Engineer: The target is 3-hydroxyisobutyrate dehydrogenase: MGAEGATLTFMVGGDENNVAEVKPVLEQMGAKIHHCGRVGNGQIAKICNNMVLGITMIGTAEALNIGVKLGLDPKLLTSIMNVSSARSWSSDTYNPVPGVMENVPASNGYKGGFSVPLIAKDLGLAENAGLSCGAPLLLGALAHQIFRTMMVNGYGDKDFSSVYQFLSGNK
The starting minibinder is: MALREVTASRPVDPDHPHDVPKLEEILTEIFRRMGNGRPLLAALDSMDGRLTVTVQYLASEDDQ

Structure prediction before any mutation:
């Protein structure tokens, strides 16, 4: 029903026999299956996705903050970014600047949404994954510390796009 | 719209880690909580004796 309309794809970790057991159930719901190999690989894919999400939100917020402080209209700047190489989900779907996009948390006091502690948790899991496999994290580690810093500065109940508010110094 | 995540899990027998009845319970709970939200990403794993599903979705205004 909802899954078919949205074309939901499940990233399923586990051995081949276990994936085969759940496949009919998911397919009856209209979902598609992407077998991600070993147990845990579905959760790893989600962690990797959210690491990039955290990094790109910070990058988008920093750039928009600079533009606004230099006198650019943030709607205009956003429209330019969204047709150029700066385009990301953070800029064109979930913009962090109040008033740029209607119906996102940034234009509703950063209420609801995906909280700062939740993105911080995923960034911590990404660091643990990097440590365990020997892959370095540079921007992911910095992003983790930025969101943790926000948590101790009163941003714990706000959507993670509130990194713009944090960087701009606005309350 | 707001980005949300919903996670549900159930303990499973290590010998039957992808317990279909428990998966159905998990999915029922997730879709009830997600409501009319638009799913973006879903993950299913059986780890540490638990079958877990996480769905990242965009919540409608009615869910706020």
């Amino acid at each position: 029903m909802g899954a078919e309309g949205a074309t939901l794809t499940f990233m399923v970790g586990g051995d081949e026999n276990n994936v085969a057991e759940v496949k009919p159930v998911l397919e009856q719901m209209g979902a598609k299956i992407h077998h991600c190999g070993r147990v845990g690989n579905g959760q790893i894919a989600k962690i990797c996705n959210n690491m990039v999400l955290g990094i790109t939100m910070i990058g988008t917020a920093e750039a928009l903050n600079i533009g606004v402080k230099l006198g650019l209209d943030p709607k205009l700047l956003t429209s330019i970014m969204n047709v150029s190489s700066a385009r990301s989900w953070s800029s064109d779907t979930y913009n962090p600047v109040p008033g740029v996009m209607e119906n996102v948390p940034a234009s509703n006091g950063y209420k609801g949404g995906f909280s700062v502690p939740l993105i911080a948790k995923d960034l911590g899991l990404a660091e643990n994954a990097g440590l365990s496999c020997g892959a370095p994290l540079l921007l992911g580690a910095l992003a983790h510390q930025i969101f943790r810093t926000m948590m101790v500065n009163g941003y714990g109940d706000k959507d993670f796009s509130s990194v713009y508010q944090f960087l701009s110094g606005n309350k | 719209m707001a980005l949300r995540e919903v996670t549900a899990s159930r303990p499973v027998d290590p010998d039957h880690p992808h317990d279909v009845p428990k998966l159905e319970e998990i999915l029922t709970e997730i879709f009830r909580r997600m409501g009319n939200g638009r799913p973006l990403l879903a993950a299913l794993d059986s780890m540490d004796g638990r079958l877990t599903v996480t769905v990242q979705y965009l919540a409608s205004e009615d869910d706020q």

Analyst: Every structure and change in binding described here is predicted, not measured.

Engineer: The first trial changes binder His18 to Tyr and Glu61 to Ala. From their loops, His18 contacts target Asn18 and Val22, while Glu61 grazes target Asn103. What happens?

Analyst: The pair ranks better and becomes the parent sequence. Tyr18 keeps those contacts and hydrogen-bonds to the target's Gly13 backbone, while Ala61 makes no steady contact. Tyrosine's longer reach may explain the gain.

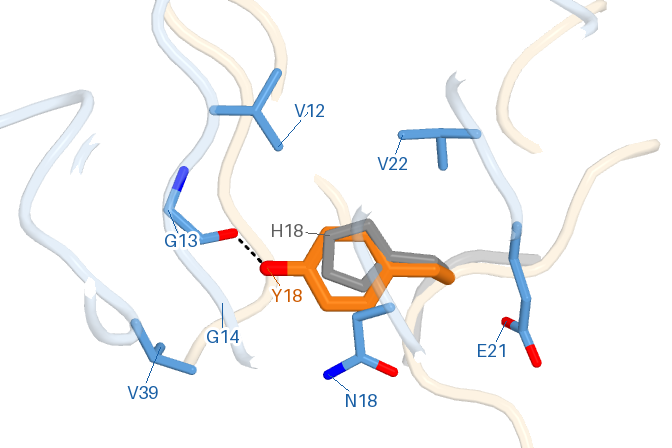
Binder His18 to Tyr near target Gly13, Asn18 and Val22, with the old side chain gray, the new orange and the target blue. In every panel, a dashed line is a polar contact in that particular model; a bond that most other predictions lack is treated as absent in the text.

Engineer: What about Ala2 to Phe with Pro17 to Tyr? Both loop residues only brush the target, near Pro105 and Asn18 respectively.

Analyst: They are predicted to be neutral, so neither is kept. Phe2 spreads over the target's Val104–Gly113 loop and Tyr17 hydrogen-bonds to target Asp15, but binder Met1 and Ala43 lose contacts, perhaps offsetting this.

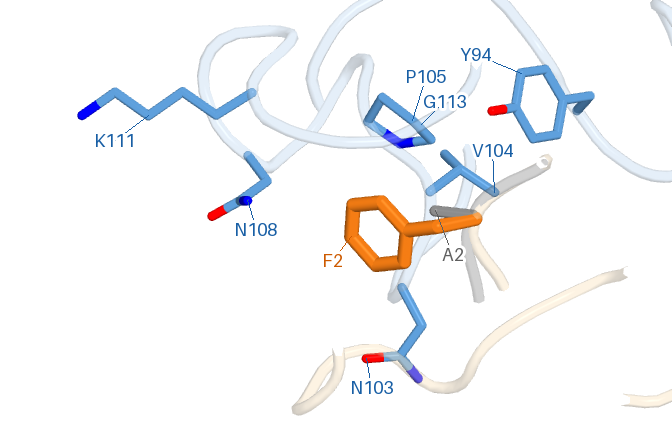
Binder Ala2 to Phe near target Val104, Pro105 and Asn108.

Engineer: And Ala2 to Asn with Leu41 to Ala? Leu41, in the second strand, rests against target Met11, Lys46 and Asn49.

Analyst: This ranks worse. Asn2 touches target Gly113, but Ala41 hardly reaches anything, so lost hydrophobic contact is a likely cause.

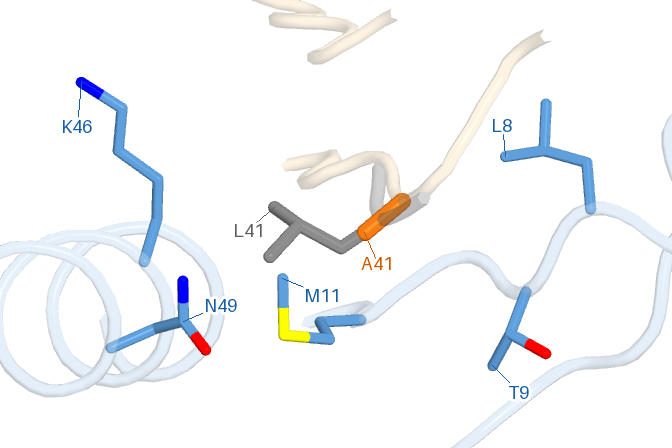
Binder Leu41 to Ala near target Met11, Lys46 and Asn49.

Engineer: Next is Pro17 to Tyr with Leu27 to Phe. Leu27, on the helix, meets target Phe10.

Analyst: Predicted affinity decreases. Tyr17 touches target Asn18, and Phe27 adds target Leu26 and Met29, but binder Leu44 loses target Phe10. The larger ring may crowd its neighbor.

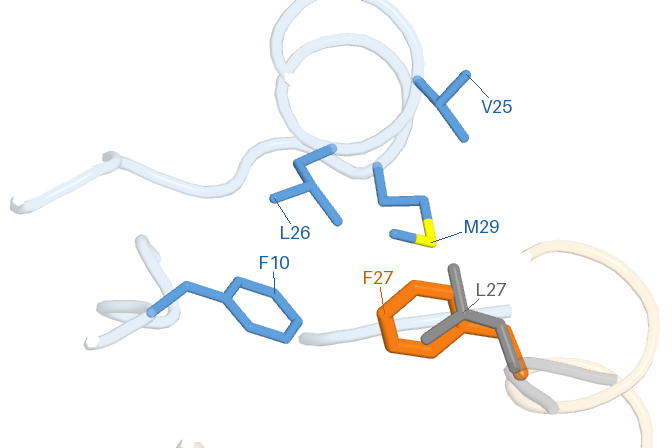
Binder Leu27 to Phe near target Phe10, Leu26 and Met29.

Engineer: Suppose Pro17 to Tyr accompanies Met47 to Pro, in the loop lying against target Val39 and Gly40?

Analyst: That outperforms the parent in silico, and both carry forward. Tyr17 has no steady contact here. Pro47 adds target Gln43, and nearby binder Asp45 gains a hydrogen bond to the target's Asn41 backbone. Proline may steady this loop.

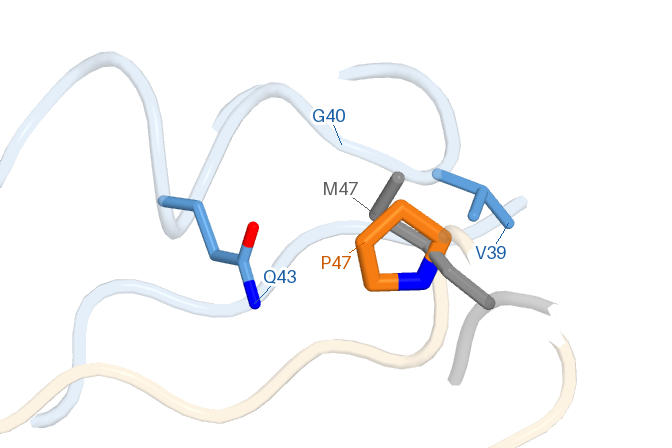
Binder Met47 to Pro near target Val39, Gly40 and Gln43.

Engineer: Now Met1 to Ser with Ala2 to Phe. Met1 touches target Thr93 and bonds backbone to backbone with target Asn103; Ala2 touches target Pro105.

Analyst: The design comes out far behind in the prediction. Phe2 covers the target loop and Ser1 keeps the backbone bond, but the Thr93 contact goes, as does binder Glu5's hydrogen bond to target Asn50. Phe2 was tolerated earlier, so suspicion falls on the small, polar serine.

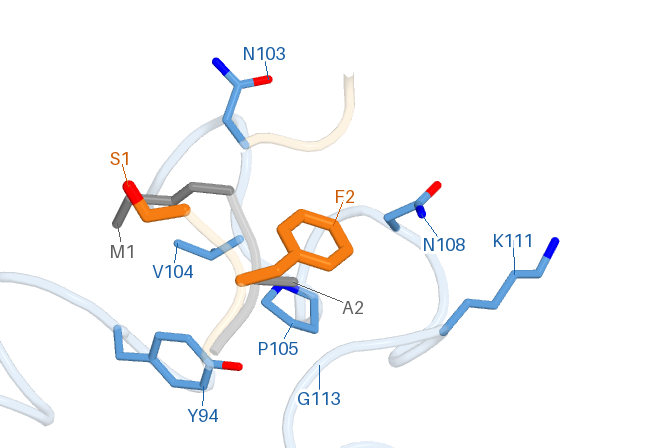
Binder Met1 to Ser and Ala2 to Phe near target Asn103 and Pro105.

Engineer: What if Ala2 to Phe is paired with Ser46 to Ala, a loop residue that skims target Val39?

Analyst: This is predicted to be beneficial, and both join the parent sequence. Phe2 lies across target Pro105, Asn108, Gly112 and Gly113, a surface that plausibly suits a flat ring. Ala46 still only skims, while binder Tyr17 gains hydrogen bonds to target Asp15. Neither substitution can take sole credit.

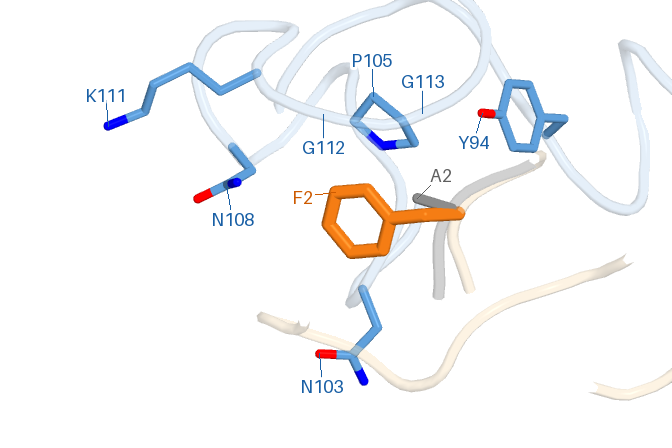
Binder Ala2 to Phe near target Pro105, Asn108 and Gly113.

Engineer: Then Phe2 to Lys with Leu44 to Met? Leu44 contacts target Val12 and Val22, and its backbone pairs with target Met11 and Gly13.

Analyst: The ranking is essentially unchanged, and the parent stays. Lys2 largely lets go of the loop, while Met44 keeps the pairing and contacts target Phe10, Val12 and Leu26. A gain may be masking a loss.

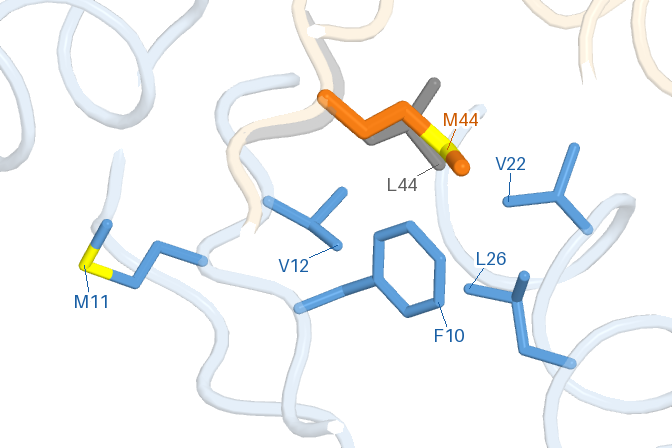
Binder Leu44 to Met near target Phe10, Val12 and Leu26.

Engineer: How about Leu44 to Val with Glu5 to Thr? Glu5, in the first strand, forms a salt bridge with target Lys46, hydrogen-bonds to Asn50 and touches Phe114, though it sits near the target's negative Asp122.

Analyst: It underperforms in silico. Thr5 retains only Phe114. Val44 keeps the pairing but trades Val12 and Val22 for Phe10. Both side chains may be too short.

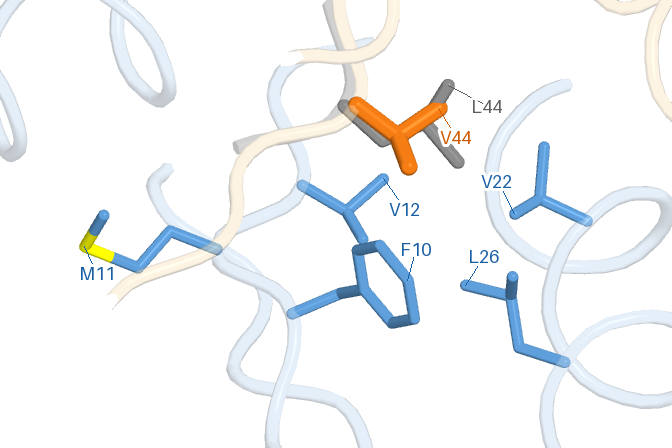
Binder Leu44 to Val near target Phe10, Val12 and Val22.

Engineer: Consider Arg38 to Lys with Asp45 to Thr, both in the second strand. Arg38 touches target Ala6, and Asp45 hydrogen-bonds to the target backbone from Gly40 through Gln43.

Analyst: Predicted affinity decreases sharply. Lys38 has no steady contact, and Thr45 merely touches Gln43. A carboxylate suits the backbone amides at the start of a helix, as here, and threonine probably cannot replace it.

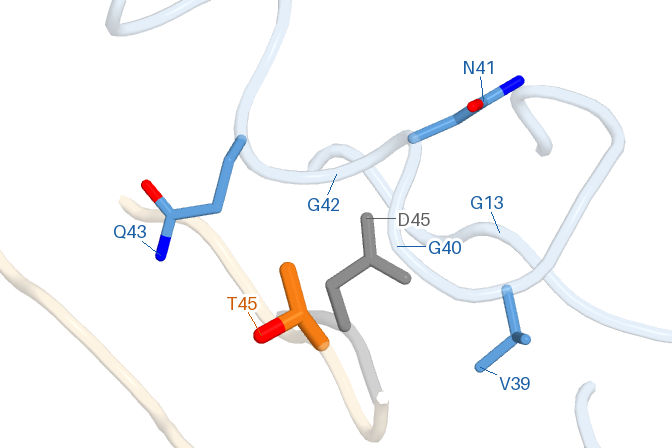
Binder Asp45 to Thr near target Gly40, Asn41, Gly42 and Gln43.

Engineer: And Leu40 to Phe with Leu58 to Asp? Both strand residues make only glancing contact with target Trp89.

Analyst: They come out ahead in the prediction and enter the parent sequence. Phe40 forms a backbone hydrogen bond with target Thr9, Asp58 has no steady contact, and binder Met1 settles against target Trp89, Thr93 and Tyr94. The benefit may come from a shifted fit rather than direct side-chain contacts.

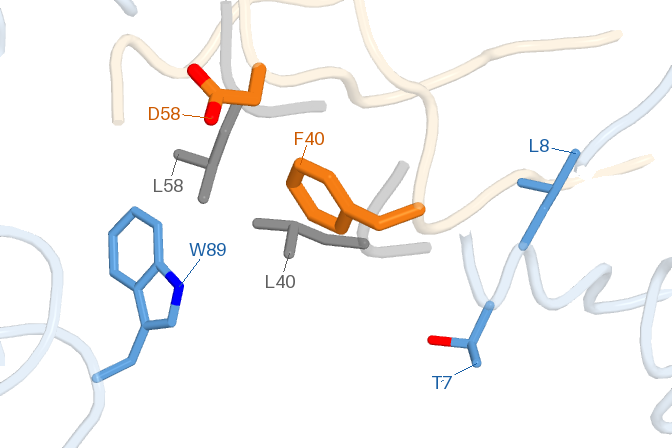
Binder Leu40 to Phe and Leu58 to Asp, with target Thr7, Leu8 and Trp89.

Engineer: Next, Leu3 to Trp with Leu41 to Asn. Leu3, in the first strand, nestles among target Trp89, Tyr94 and Phe114; Leu41 now contacts target Thr9 and Met11.

Analyst: This ranks far worse. Trp3 adds target Leu53 and Phe160, but Asn41 nearly disengages, and binder Phe2, Ala43 and Asp45 lose contacts. Excess bulk at position 3, polarity at 41, or both could be responsible.

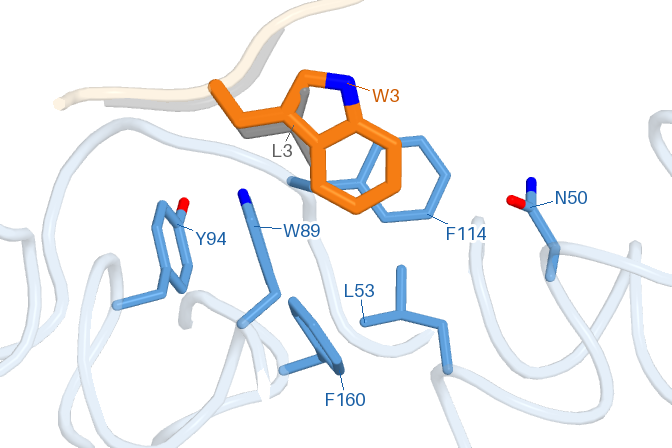
Binder Leu3 to Trp near target Trp89, Tyr94, Phe114 and Phe160.

Engineer: What of Tyr18 to Asn with Asp45 to Leu? Tyr18 covers target Val12, Asn18, Val19 and Val22 and bonds to Gly13, while Asp45 holds the start of the target helix.

Analyst: The pair is predicted to be strongly deleterious. The binder cannot be placed reliably, so new contacts are unknown. Leucine's side chain cannot hydrogen-bond and asparagine lacks the ring, so two anchors are probably lost.

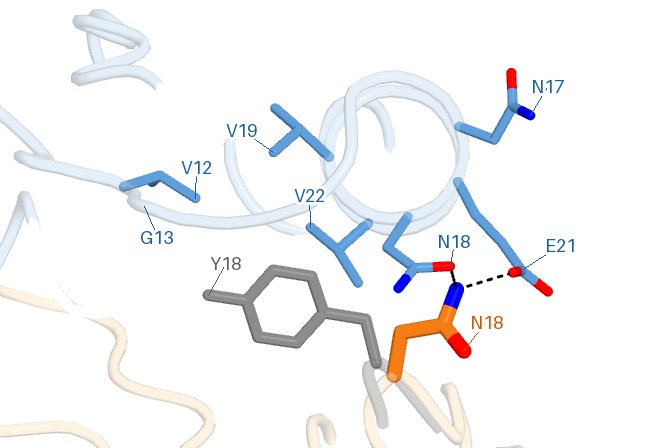
Binder Tyr18 to Asn near target Val12, Gly13 and Val22.

Engineer: And Leu3 to Glu with Leu41 to Ala, at the target's aromatic pocket and Met11 respectively?

Analyst: It underperforms badly in silico, again without a trustworthy binding position. Burying a charge among aromatic rings is probably costly, and alanine at 41 offered little earlier.

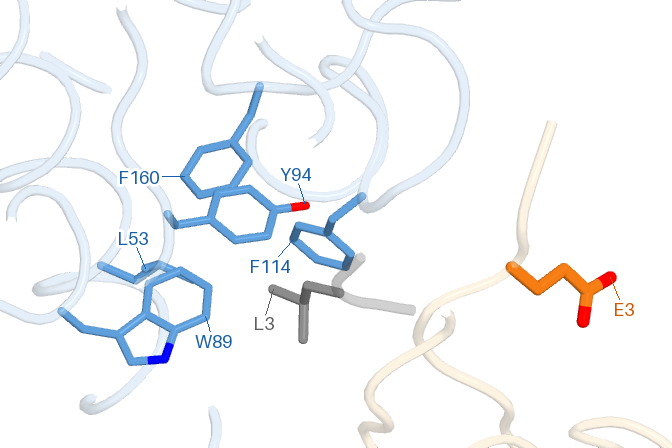
Binder Leu3 to Glu, overlaid on the parent's pose, near target Trp89, Tyr94 and Phe114.

Engineer: Suppose Phe2 to Lys accompanies Leu3 to Ile, changing the ring on the target's Asn103–Gly113 loop and its neighbor in the pocket?

Analyst: Predicted affinity decreases. Lys2 keeps only target Gly112 and Gly113, while Ile3 preserves leucine's contacts. The lost ring may matter, but Lys2 was tolerated alongside Met44, so isoleucine's branching could also contribute.

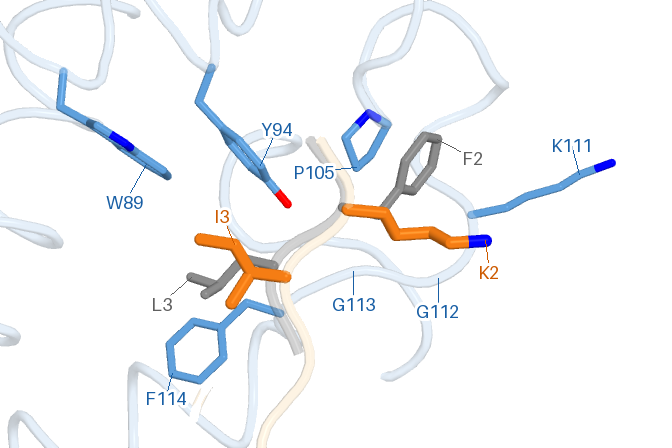
Binder Phe2 to Lys and Leu3 to Ile near target Tyr94, Pro105 and Phe114.

Engineer: Then Phe40 to Val with Ala43 to Trp? In the second strand, Phe40's backbone bonds to target Thr9, and Ala43 touches target Lys46.

Analyst: These come out behind in the prediction. Trp43 adds target Met11, but Val40 loses the backbone bond and binder Met1 leaves target Trp89. The strand may sit less well.

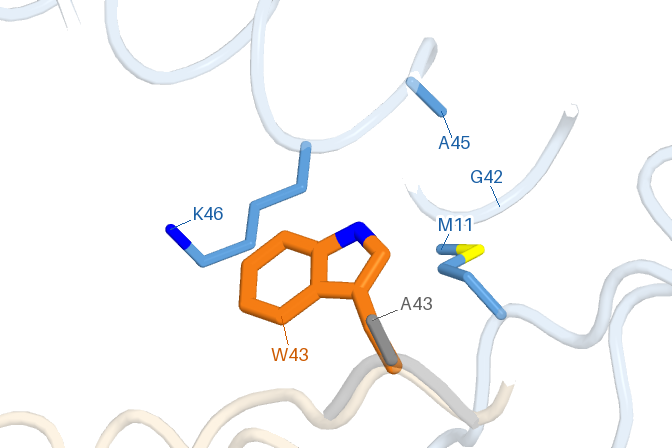
Binder Ala43 to Trp near target Met11 and Lys46.

Engineer: What about Glu24 to Asp with Asp45 to Thr? Glu24, on the helix, brushes target Val25; Asp45 bonds to the target's Gly40–Gln43 backbone.

Analyst: That ranks much worse. Asp24 still brushes Val25, while Thr45 again loses all those hydrogen bonds. A similar fall with a different partner points to Asp45.

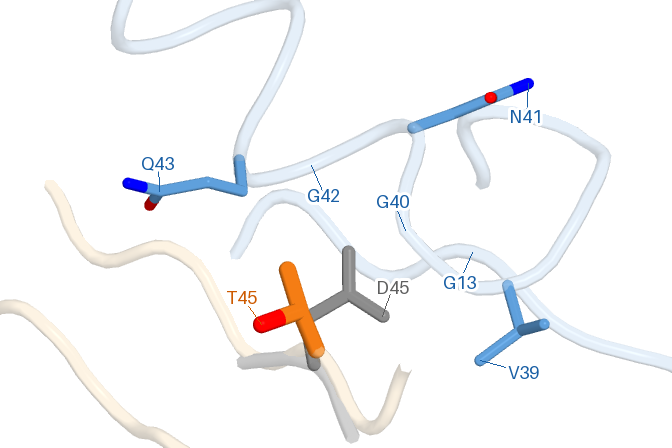
Binder Asp45 to Thr beside the target's Gly40–Gln43 segment.

Engineer: Which design is best overall?

Analyst: The parent that acquired Phe40 and Asp58, which also carries Phe2, Tyr17, Tyr18, Ala46, Pro47 and Ala61. It ranks far better than the start, with a confidently predicted interface: MFLREVTASRPVDPDHYYDVPKLEEILTEIFRRMGNGRPFLAALDAPDGRLTVTVQYDASADDQ

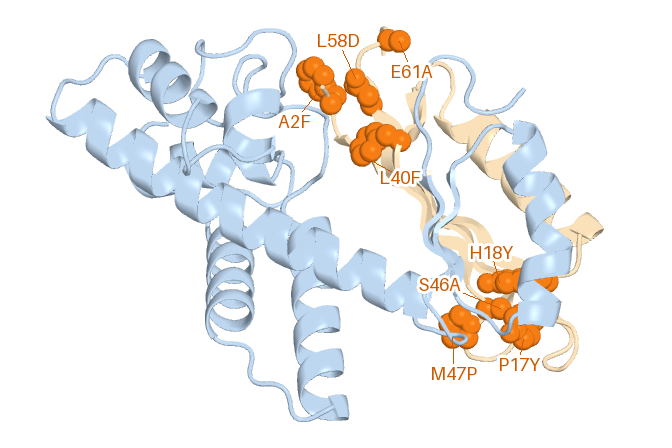
The final complex, with the target pale blue, the binder pale orange and substituted side chains as orange spheres.

Engineer: What does this target want from a binder?

Analyst: The predictions favor a binder strand, positions 40 to 44, paired with target Thr9, Met11 and Gly13. It carries hydrophobic leucines at 41 and 44, though methionine may serve at 44, and ends with Asp45 bonding to the start of a target helix.

They also favor Leu3 in the aromatic pocket, Met1 beside it, Glu5 reaching target Lys46 and Asn50, and aromatic rings at 2 and 18. Proline at 47 looks useful, while Tyr17's contribution is less clear.

They disfavor replacing Asp45, shrinking positions 1, 5 or 41, placing charge or bulk at 3, and enlarging 27 or 43, even when that adds contacts. Because substitutions came in pairs, these single-position preferences remain inferences.